User: How can a binder cover a sheet where leucines and aromatic rings lie among acidic and basic side chains, burying the greasy parts without stranding the charges? The target is a nuclear transport factor 2 family protein from Pseudonocardiaceae, and the design is a 63-residue helical minibinder.

Target: MTGPDAVSVLAGFYDSYRSRNWSELAERTGPDAVWRQAASLPWAGEWKGADGFAAMMARIAECATLTVTGNRSTALGADGVLVEVDATFTARTSGRSLDTRVLELYRVRDGLVDGADAFYLDTHALAGLLAESAGPR

Starting binder: MSEEEDETEEELIERLDRNRDEFIRILKERYDEGMTVDELRDLIQQFFDAAWDIIRRIRRKRR

This is the structural model for those sequences.
């Protein structure tokens, strides 16, 4: 009879975000949460806290339409969640799309989401998609 | 030296999928054995670097 597993903690976090309940999102996010994104992407770097998560998601939305076509979560006890994401990115600049896979490693500490690292199957292809000007060939 | 046999595209795709499923299993096992989530991050980076090498090979073969 241990505490809730990390998948349940993460689910509550995302419910708060999707509901735009910013005070609840902040209450479910660790004060030192860090969100890390691959260096070659327009949303690269480290984003901090609940406000950082929301800003990171807004930056992604500025660059691309993201369609999640599948996901699977694996709990690491109370400490974290591995999330496998199948996604289609459609670049806003060109309208071209890339189907790819992302692995997300969420950290959970003291029942709060403490950030995540995102790993893209082919970061160079995604960065290239996003850097292309309009014009199919 | 080229010691491996030629893979079909379907065999290579299946190997990538097997590697993903096996990789998640390995990560879970390492966590159960006491590896921290931060330590798992480094292990994940290694696997994604290796997967990128495989993807580059697939693209060259299709040429």
């Amino acid at each position: 009879m241990t505490g809730p597993d990390a998948v349940s903690v993460l689910a509550g976090f995302y419910d708060s975000y999707r509901s735009r309940n910013w005070s609840e999102l902040a209450e479910r996010t660790g004060p030192d949460a860090v969100w890390r994104q691959a260096a070659s992407l327009p949303w690269a770097g480290e984003w901090k806290g609940a406000d950082g998560f929301a800003a990171m998601m807004a930056r992604i939305a500025e660059c691309a339409t993201l369609t999640v076509t599948g996901n699977r979560s694996t709990a690491l006890g109370a400490d974290g969640v591995l999330v496998e994401v199948d996604a289609t990115f459609t670049a806003r600049t060109s309208g071209r799309s890339l189907d790819t896979r992302v692995l997300e490693l969420y950290r959970v500490r003291d029942g709060l989401v403490d950030g995540a690292d995102a790993f893209y199957l082919d970061t160079h292809a995604l960065a290239g998609l996003l850097a292309e000007s309009a014009g199919p060939r | 030296m080229s010691e491996e046999e030629d893979e079909t595209e379907e065999e290579l795709i299946e190997r990538l999928d097997r590697n993903r499923d096996e990789f998640i299993r390995i990560l879970k096992e390492r966590y159960d054995e006491g590896m921290t989530v931060d330590e798992l991050r480094d292990l994940i980076q290694q696997f994604f670097d290796a997967a990128w090498d495989i993807i580059r090979r697939i693209r060259r073969k299709r040429r």

Reply: It has to balance nonpolar packing against the cost of taking polar groups out of water. Every structure and binding outcome here is a computed prediction, with no experimental measurement behind it.

User: What does the binder mutation Tyr31→Phe do in helix 1?

Reply: It is predicted to be harmless, and the starting design remains the current lead. The ring still rests against target Leu76, Gly77 and Asp79. The hydroxyl's hydrogen bonds to Asp79 and the Leu76 backbone disappear, suggesting that they add little.

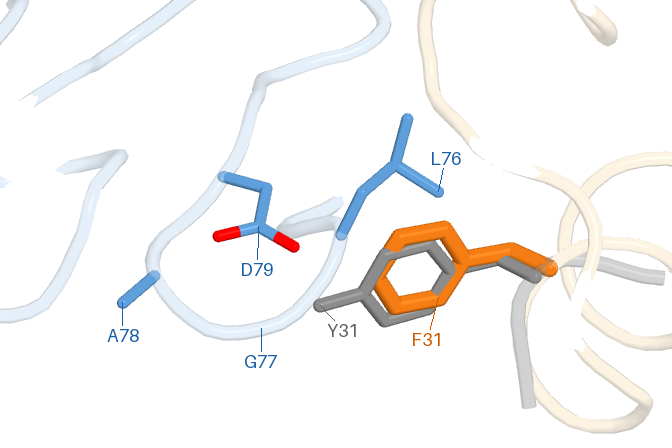
Tyr31→Phe beside target Leu76, Gly77 and Asp79, with the old side chain gray, the new one orange and target residues blue. Dashes in these pictures mark polar contacts in a single prediction; the discussion ignores those that don't recur across predictions.

User: What about Ile24→Val with Trp52→Asn?

Reply: The pair comes out ahead in the prediction and becomes the current lead. Val24 keeps target Glu84 and Leu103 but loses Thr74. In helix 2, Trp52 lies against target Asp122 and His124, whereas Asn52 hydrogen-bonds to the backbone of Tyr120, Asp122 and Thr123, and to the Thr123 side chain. An amide plausibly suits this exposed backbone, though the step doesn't separate the mutations.

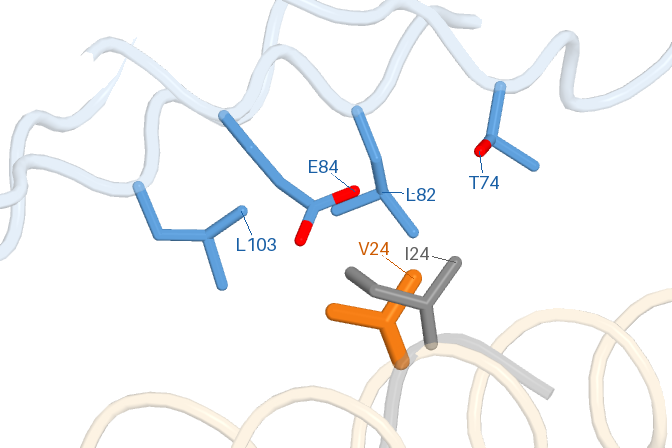
Ile24→Val among target Thr74, Leu82, Glu84 and Leu103.

User: And Asp17→Arg with Val24→Pro?

Reply: They are about level by the score and are not kept. Arg17 gives up the salt bridge to target Arg101, and Pro24 touches target Glu84 but no longer Leu103. Proline also tends to strain helices, so the contacts don't explain this tolerance.

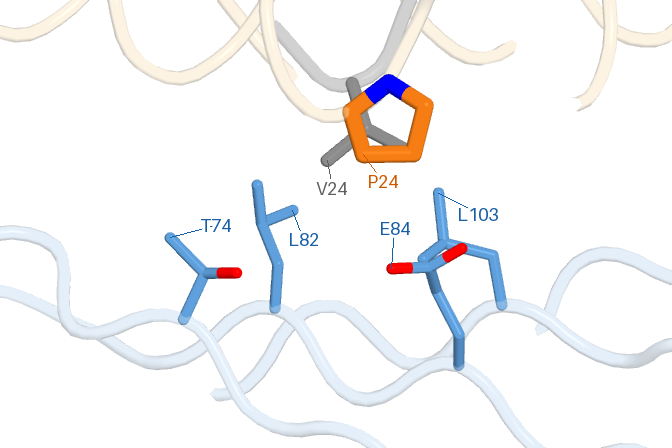
Val24→Pro near target Thr74, Leu82, Glu84 and Leu103.

User: How does Tyr31→Phe fare on the current lead?

Reply: Again it is predicted to be harmless, and tyrosine stays. The hydrogen bonds to target Leu76 and Asp79 go, while the ring still covers both residues and Gly77.

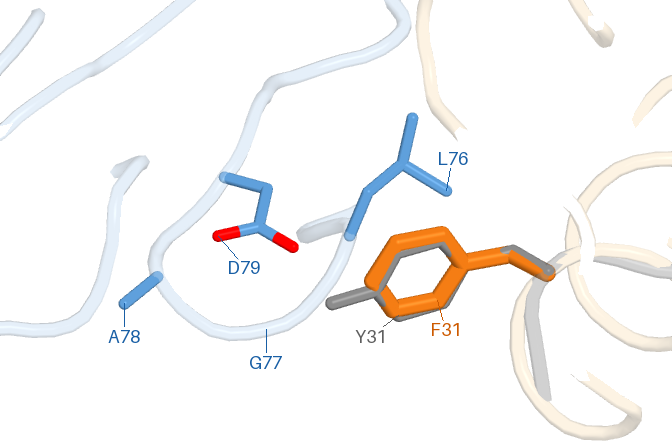
Tyr31→Phe beside target Leu76, Gly77, Ala78 and Asp79.

User: What if Asn52→Gln lengthens the amide?

Reply: Expected affinity hardly changes, so Asn52 remains. Glutamine still bonds to target Tyr120 and Thr123, and trades the Asp122 backbone for that of Leu121. Either amide seems able to find partners here.

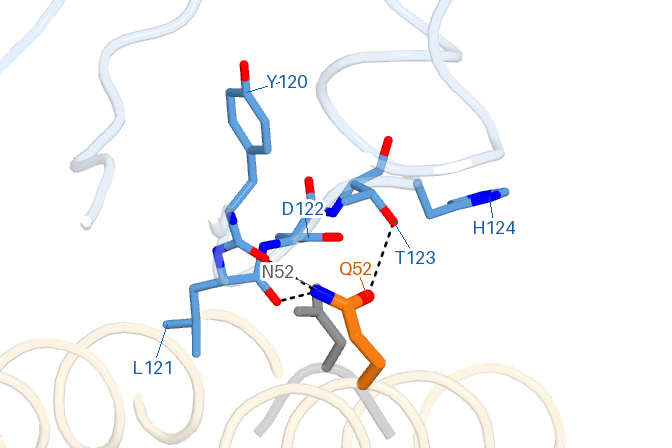
Asn52→Gln along target Tyr120 through His124.

User: What happens with Asp17→Phe and Leu27→Tyr?

Reply: The variant is far inferior by the score. It cannot be placed reliably, so its contacts are unknown. In the current lead, Asp17 pairs with target Arg101 and Leu27 meets target Leu82. Bulky rings may fit poorly there, but either mutation could be responsible.

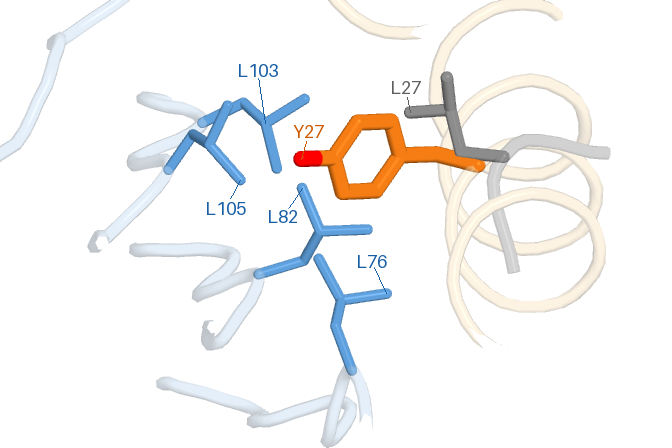
Leu27→Tyr, with the variant superimposed on the earlier pose, near target Leu76, Leu82, Leu103 and Leu105.

User: And Gln45→Glu in helix 2?

Reply: The prediction is a tie, leaving Gln45 in place. Both side chains lean on target Phe119, so their similar shape may matter more than charge.

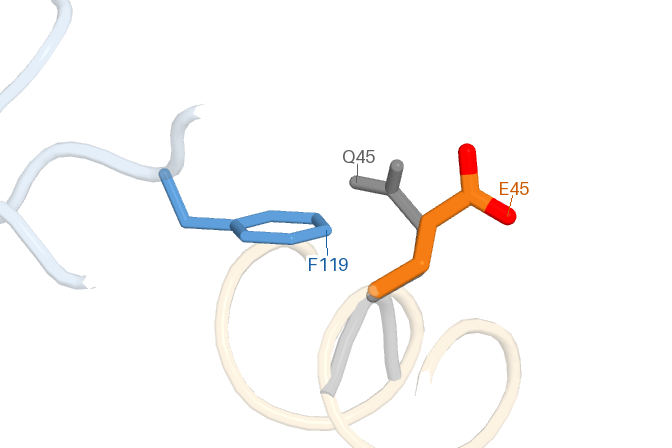
Gln45→Glu next to target Phe119.

User: What does Tyr31→Pro do?

Reply: It is expected to reduce affinity greatly. Proline loses the hold on target Leu76, Gly77 and Asp79, and the binder shifts. Since phenylalanine is tolerated, the likely cause is the missing ring, a distorted helix, or both.

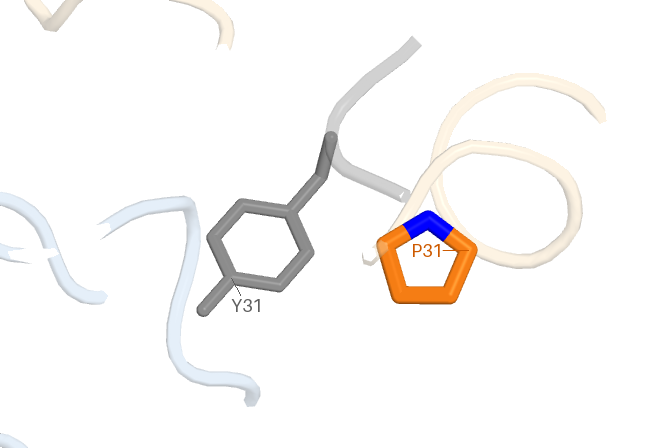
Tyr31→Pro, with the old binder superimposed on the new pose and no target residue near enough to draw.

User: How about Arg20→His with Leu40→Gln?

Reply: This step comes out far behind in the prediction. His20 replaces a salt bridge to target Glu84 with a hydrogen bond and touches Leu103. Gln40 leaves target Leu76 and only grazes Leu105, while the binder changes position. A polar amide among leucines is a plausible cost, though its effect isn't isolated.

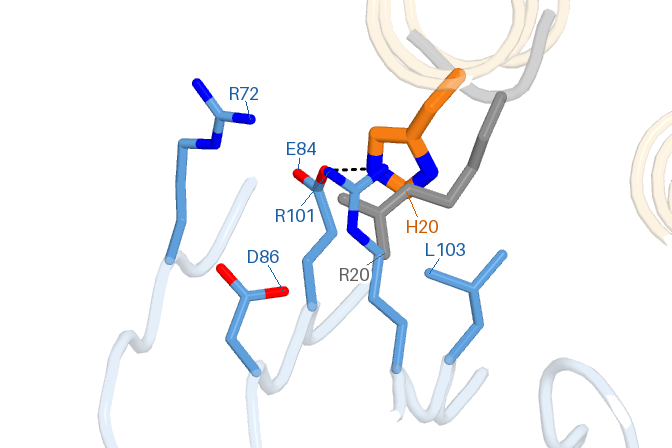
Arg20→His among target Arg72, Glu84, Arg101 and Leu103.

User: What about Asn52→Phe?

Reply: It is predicted to be harmful. The ring touches target Leu121 but cannot supply the amide's hydrogen bonds to Tyr120, Asp122 and Thr123. It may screen that backbone from water while offering it no partner.

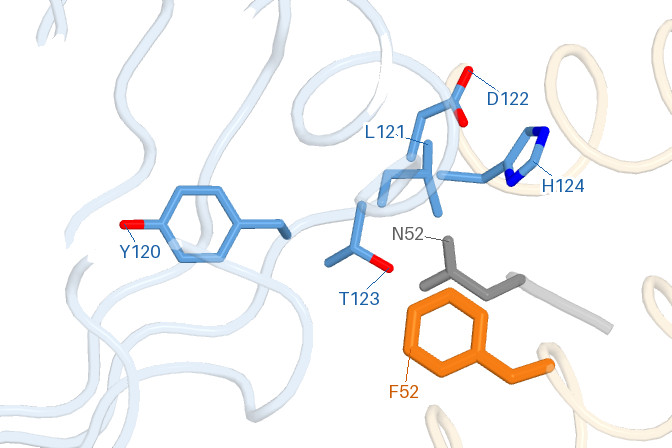
Asn52→Phe along target Tyr120 through His124.

User: And Gln45→Arg with Asn52→Trp?

Reply: Together they are inferior by the score. Arg45 only brushes target Phe119, and Trp52 returns to target Asp122 and His124 without the hydrogen bonds. This agrees with rings being less suitable at binder position 52, although Arg45 may contribute.

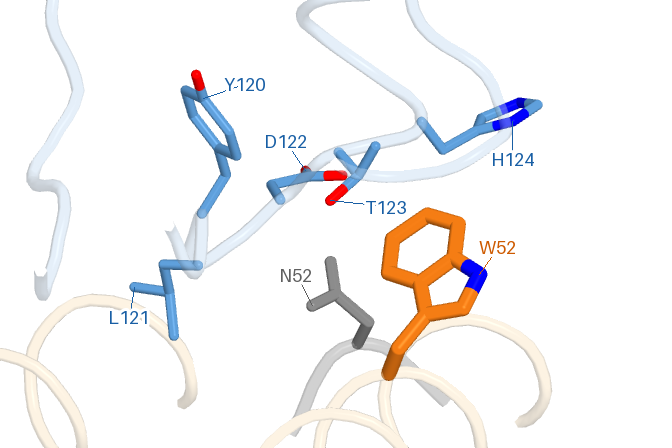
Asn52→Trp along target Tyr120 through His124.

User: What does Arg20→Leu do?

Reply: It is expected to enhance affinity and joins the current lead. Arg20 forms a salt bridge with target Glu84 but also sits close to the positive Arg101. Leucine keeps the Arg101 contact without a charge, so relief from repulsion probably outweighs the lost bridge. His20 may offer similar relief, but it loses that contact and comes paired with Gln40.

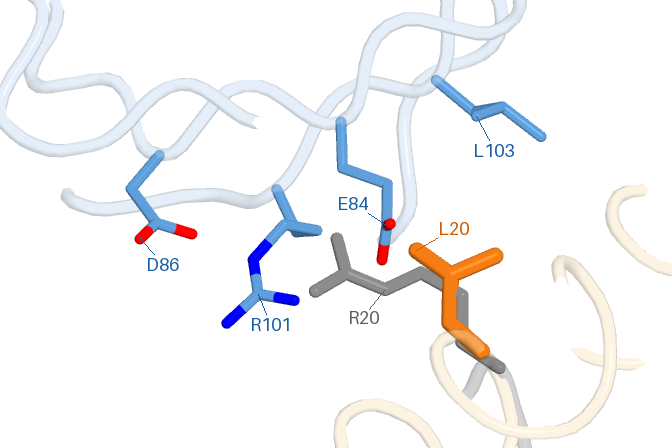
Arg20→Leu among target Glu84, Asp86, Arg101 and Leu103.

User: And Asp32→Ala in helix 1?

Reply: It is neutral by the score and is not adopted. Neither residue consistently reaches the target. Elsewhere, binder Asp21 loses its salt bridge to target Arg72 at no apparent cost.

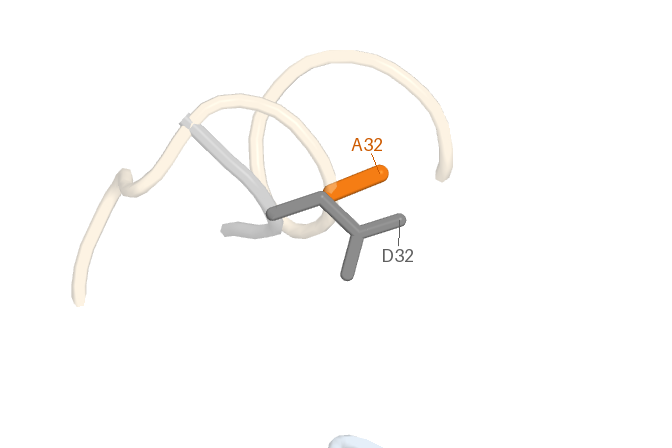
Asp32→Ala, with no target residue close enough to show.

User: What about Asn52→Asp?

Reply: It is predicted to be harmless, though Asn52 stays. In this lead, asparagine bonds to the backbone of target Tyr120, Leu121 and Thr123, while aspartate makes no lasting contact. Those bonds therefore look dispensable, and avoiding a bulky ring may be what matters more here.

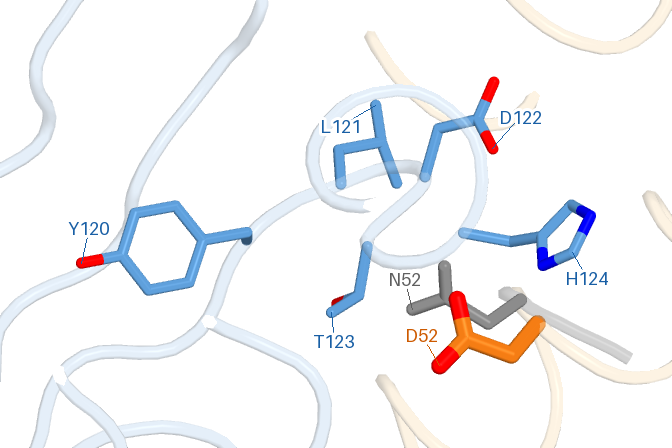
Asn52→Asp along target Tyr120 through His124.

User: How do Phe48→Ser and Ile55→His fare?

Reply: They come out about even in the prediction, so the current lead stands. Phe48 spans target Leu103, Phe119, Tyr120 and Leu121, whereas serine keeps Phe119 and bonds to the Tyr120 backbone. His55 retains the contact with target Asp122 and adds a bond to the Leu121 backbone. The new polar contacts may offset the lost packing.

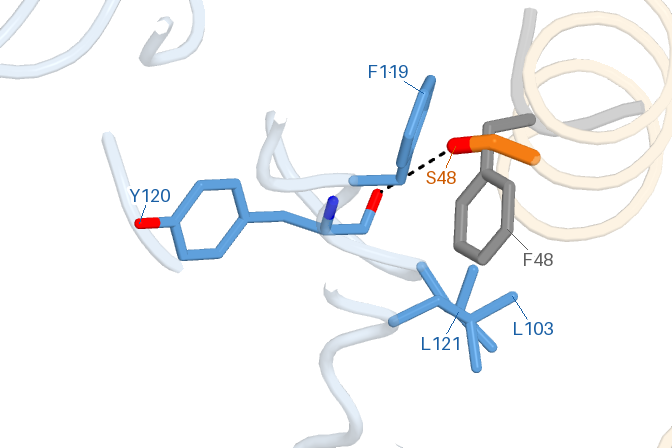
Phe48→Ser beside target Leu103, Phe119, Tyr120 and Leu121.

User: And Val24→Gly with Val37→Ser?

Reply: The pair is predicted to be very harmful. Gly24 loses target Glu84 and Leu103 and scarcely reaches Leu82. Ser37, in helix 2, loses target Asp79 and Leu105. Both remove nonpolar surface, and glycine can loosen a helix, so either could account for the drop.

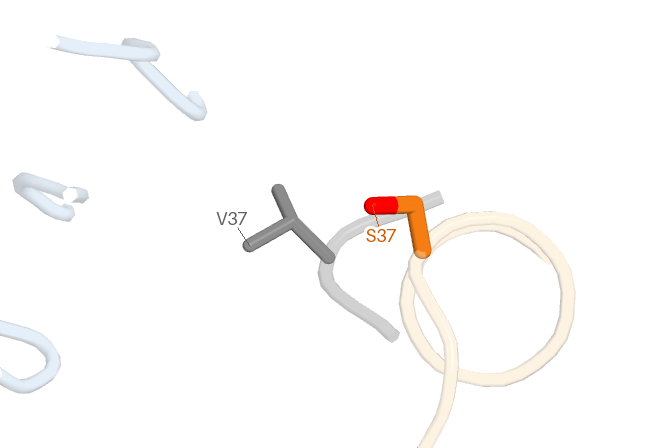
Val37→Ser, with the old binder overlaid on the new pose and no target residue within drawing range.

User: What about Asp6→Asn with Val37→Leu?

Reply: Little change in affinity is expected, and neither is kept. Binder position 6 lies in a loop and has no stable partner either way. Leu37 keeps target Asp79 and exchanges Leu105 for Leu76 and Arg107, suggesting room for a larger aliphatic group.

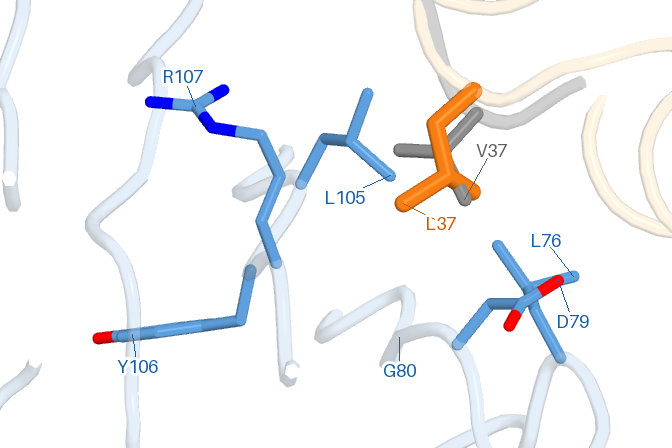
Val37→Leu near target Leu76, Asp79, Leu105 and Arg107.

User: What happens with Val24→Lys and Arg59→His?

Reply: They come out behind in the prediction. Lys24 gains a salt bridge to target Glu84, but leaves Leu103 and approaches the positive Arg72. His59 trades the salt bridge to target Asp122 for hydrogen bonds to that residue and the Asp99 backbone. Repulsion, altered packing or the lost bridge could each contribute.

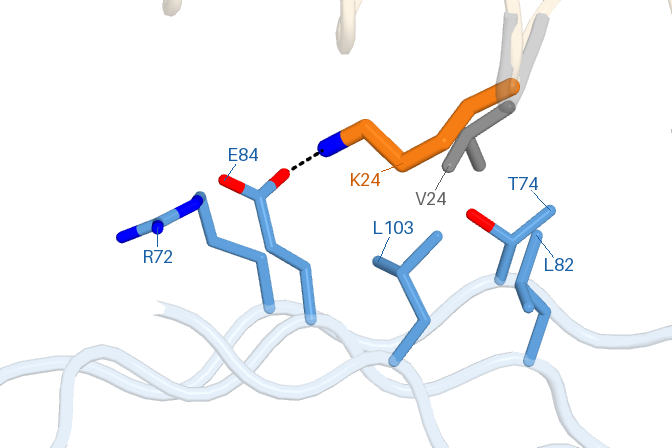
Val24→Lys among target Arg72, Leu82, Glu84 and Leu103.

User: And Ile13→Ala in helix 1?

Reply: It is inferior by the score. Isoleucine only skims target Leu121 and Asp122, and alanine reaches neither. Such light contact hardly explains the loss, so Ile13 may also support the binder's own fold.

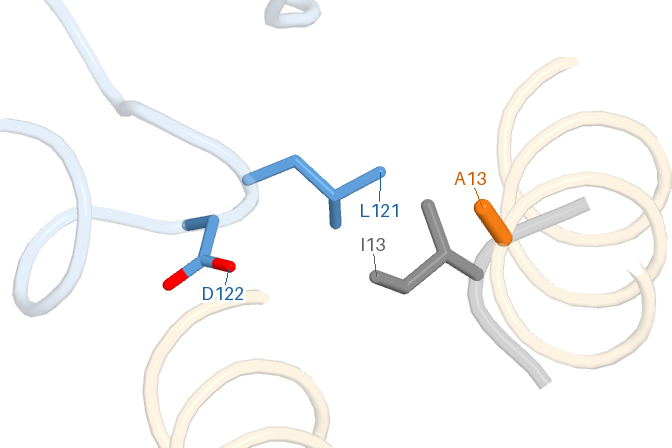
Ile13→Ala near target Leu121 and Asp122.

User: Which design is best overall, and what does this target want?

Reply: The lead carrying Arg20→Leu, Ile24→Val and Trp52→Asn is far superior to the start by the score, and its interface is predicted with confidence.

Final binder: MSEEEDETEEELIERLDRNLDEFVRILKERYDEGMTVDELRDLIQQFFDAANDIIRRIRRKRR

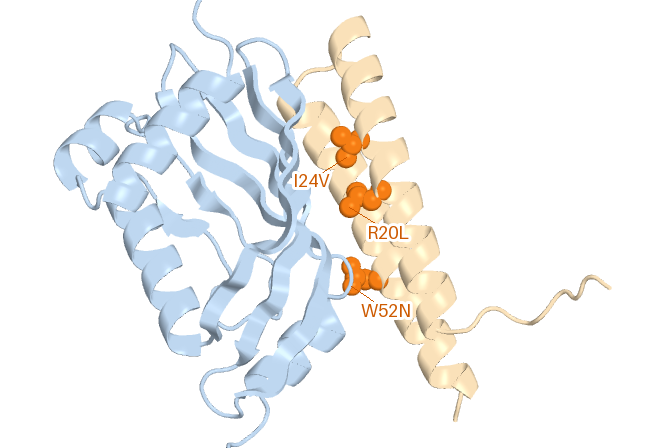
The whole final complex, with the target pale blue, the binder pale orange and side chains that differ from the start as orange spheres.

The predictions favor a nonpolar face over target Leu76, Leu82, Leu103, Leu105 and Phe119. Binder Val24, Leu27, Val37, Leu40, Ile44 and Phe48 supply it, although Ile44 is untested and the others change only in pairs. Phe48 can give way to serine when His55 accompanies it.

Around that face, they favor an aromatic ring at binder position 31, with the hydroxyl optional, and isoleucine over alanine at 13. Leucine is preferred to arginine at 20, beside target Arg101. Binder position 52 suits a modest polar side chain such as asparagine, glutamine or aspartate. Binder Asp17, Asp21 and Arg59 provide salt bridges, though some of these can be lost without an evident penalty.

The predictions argue against proline at binder position 31 and aromatic rings at 52. With less certainty, because the mutations come in pairs, they also disfavor rings at 17 and 27, glycine or lysine at 24, and polar replacements at 37 and 40.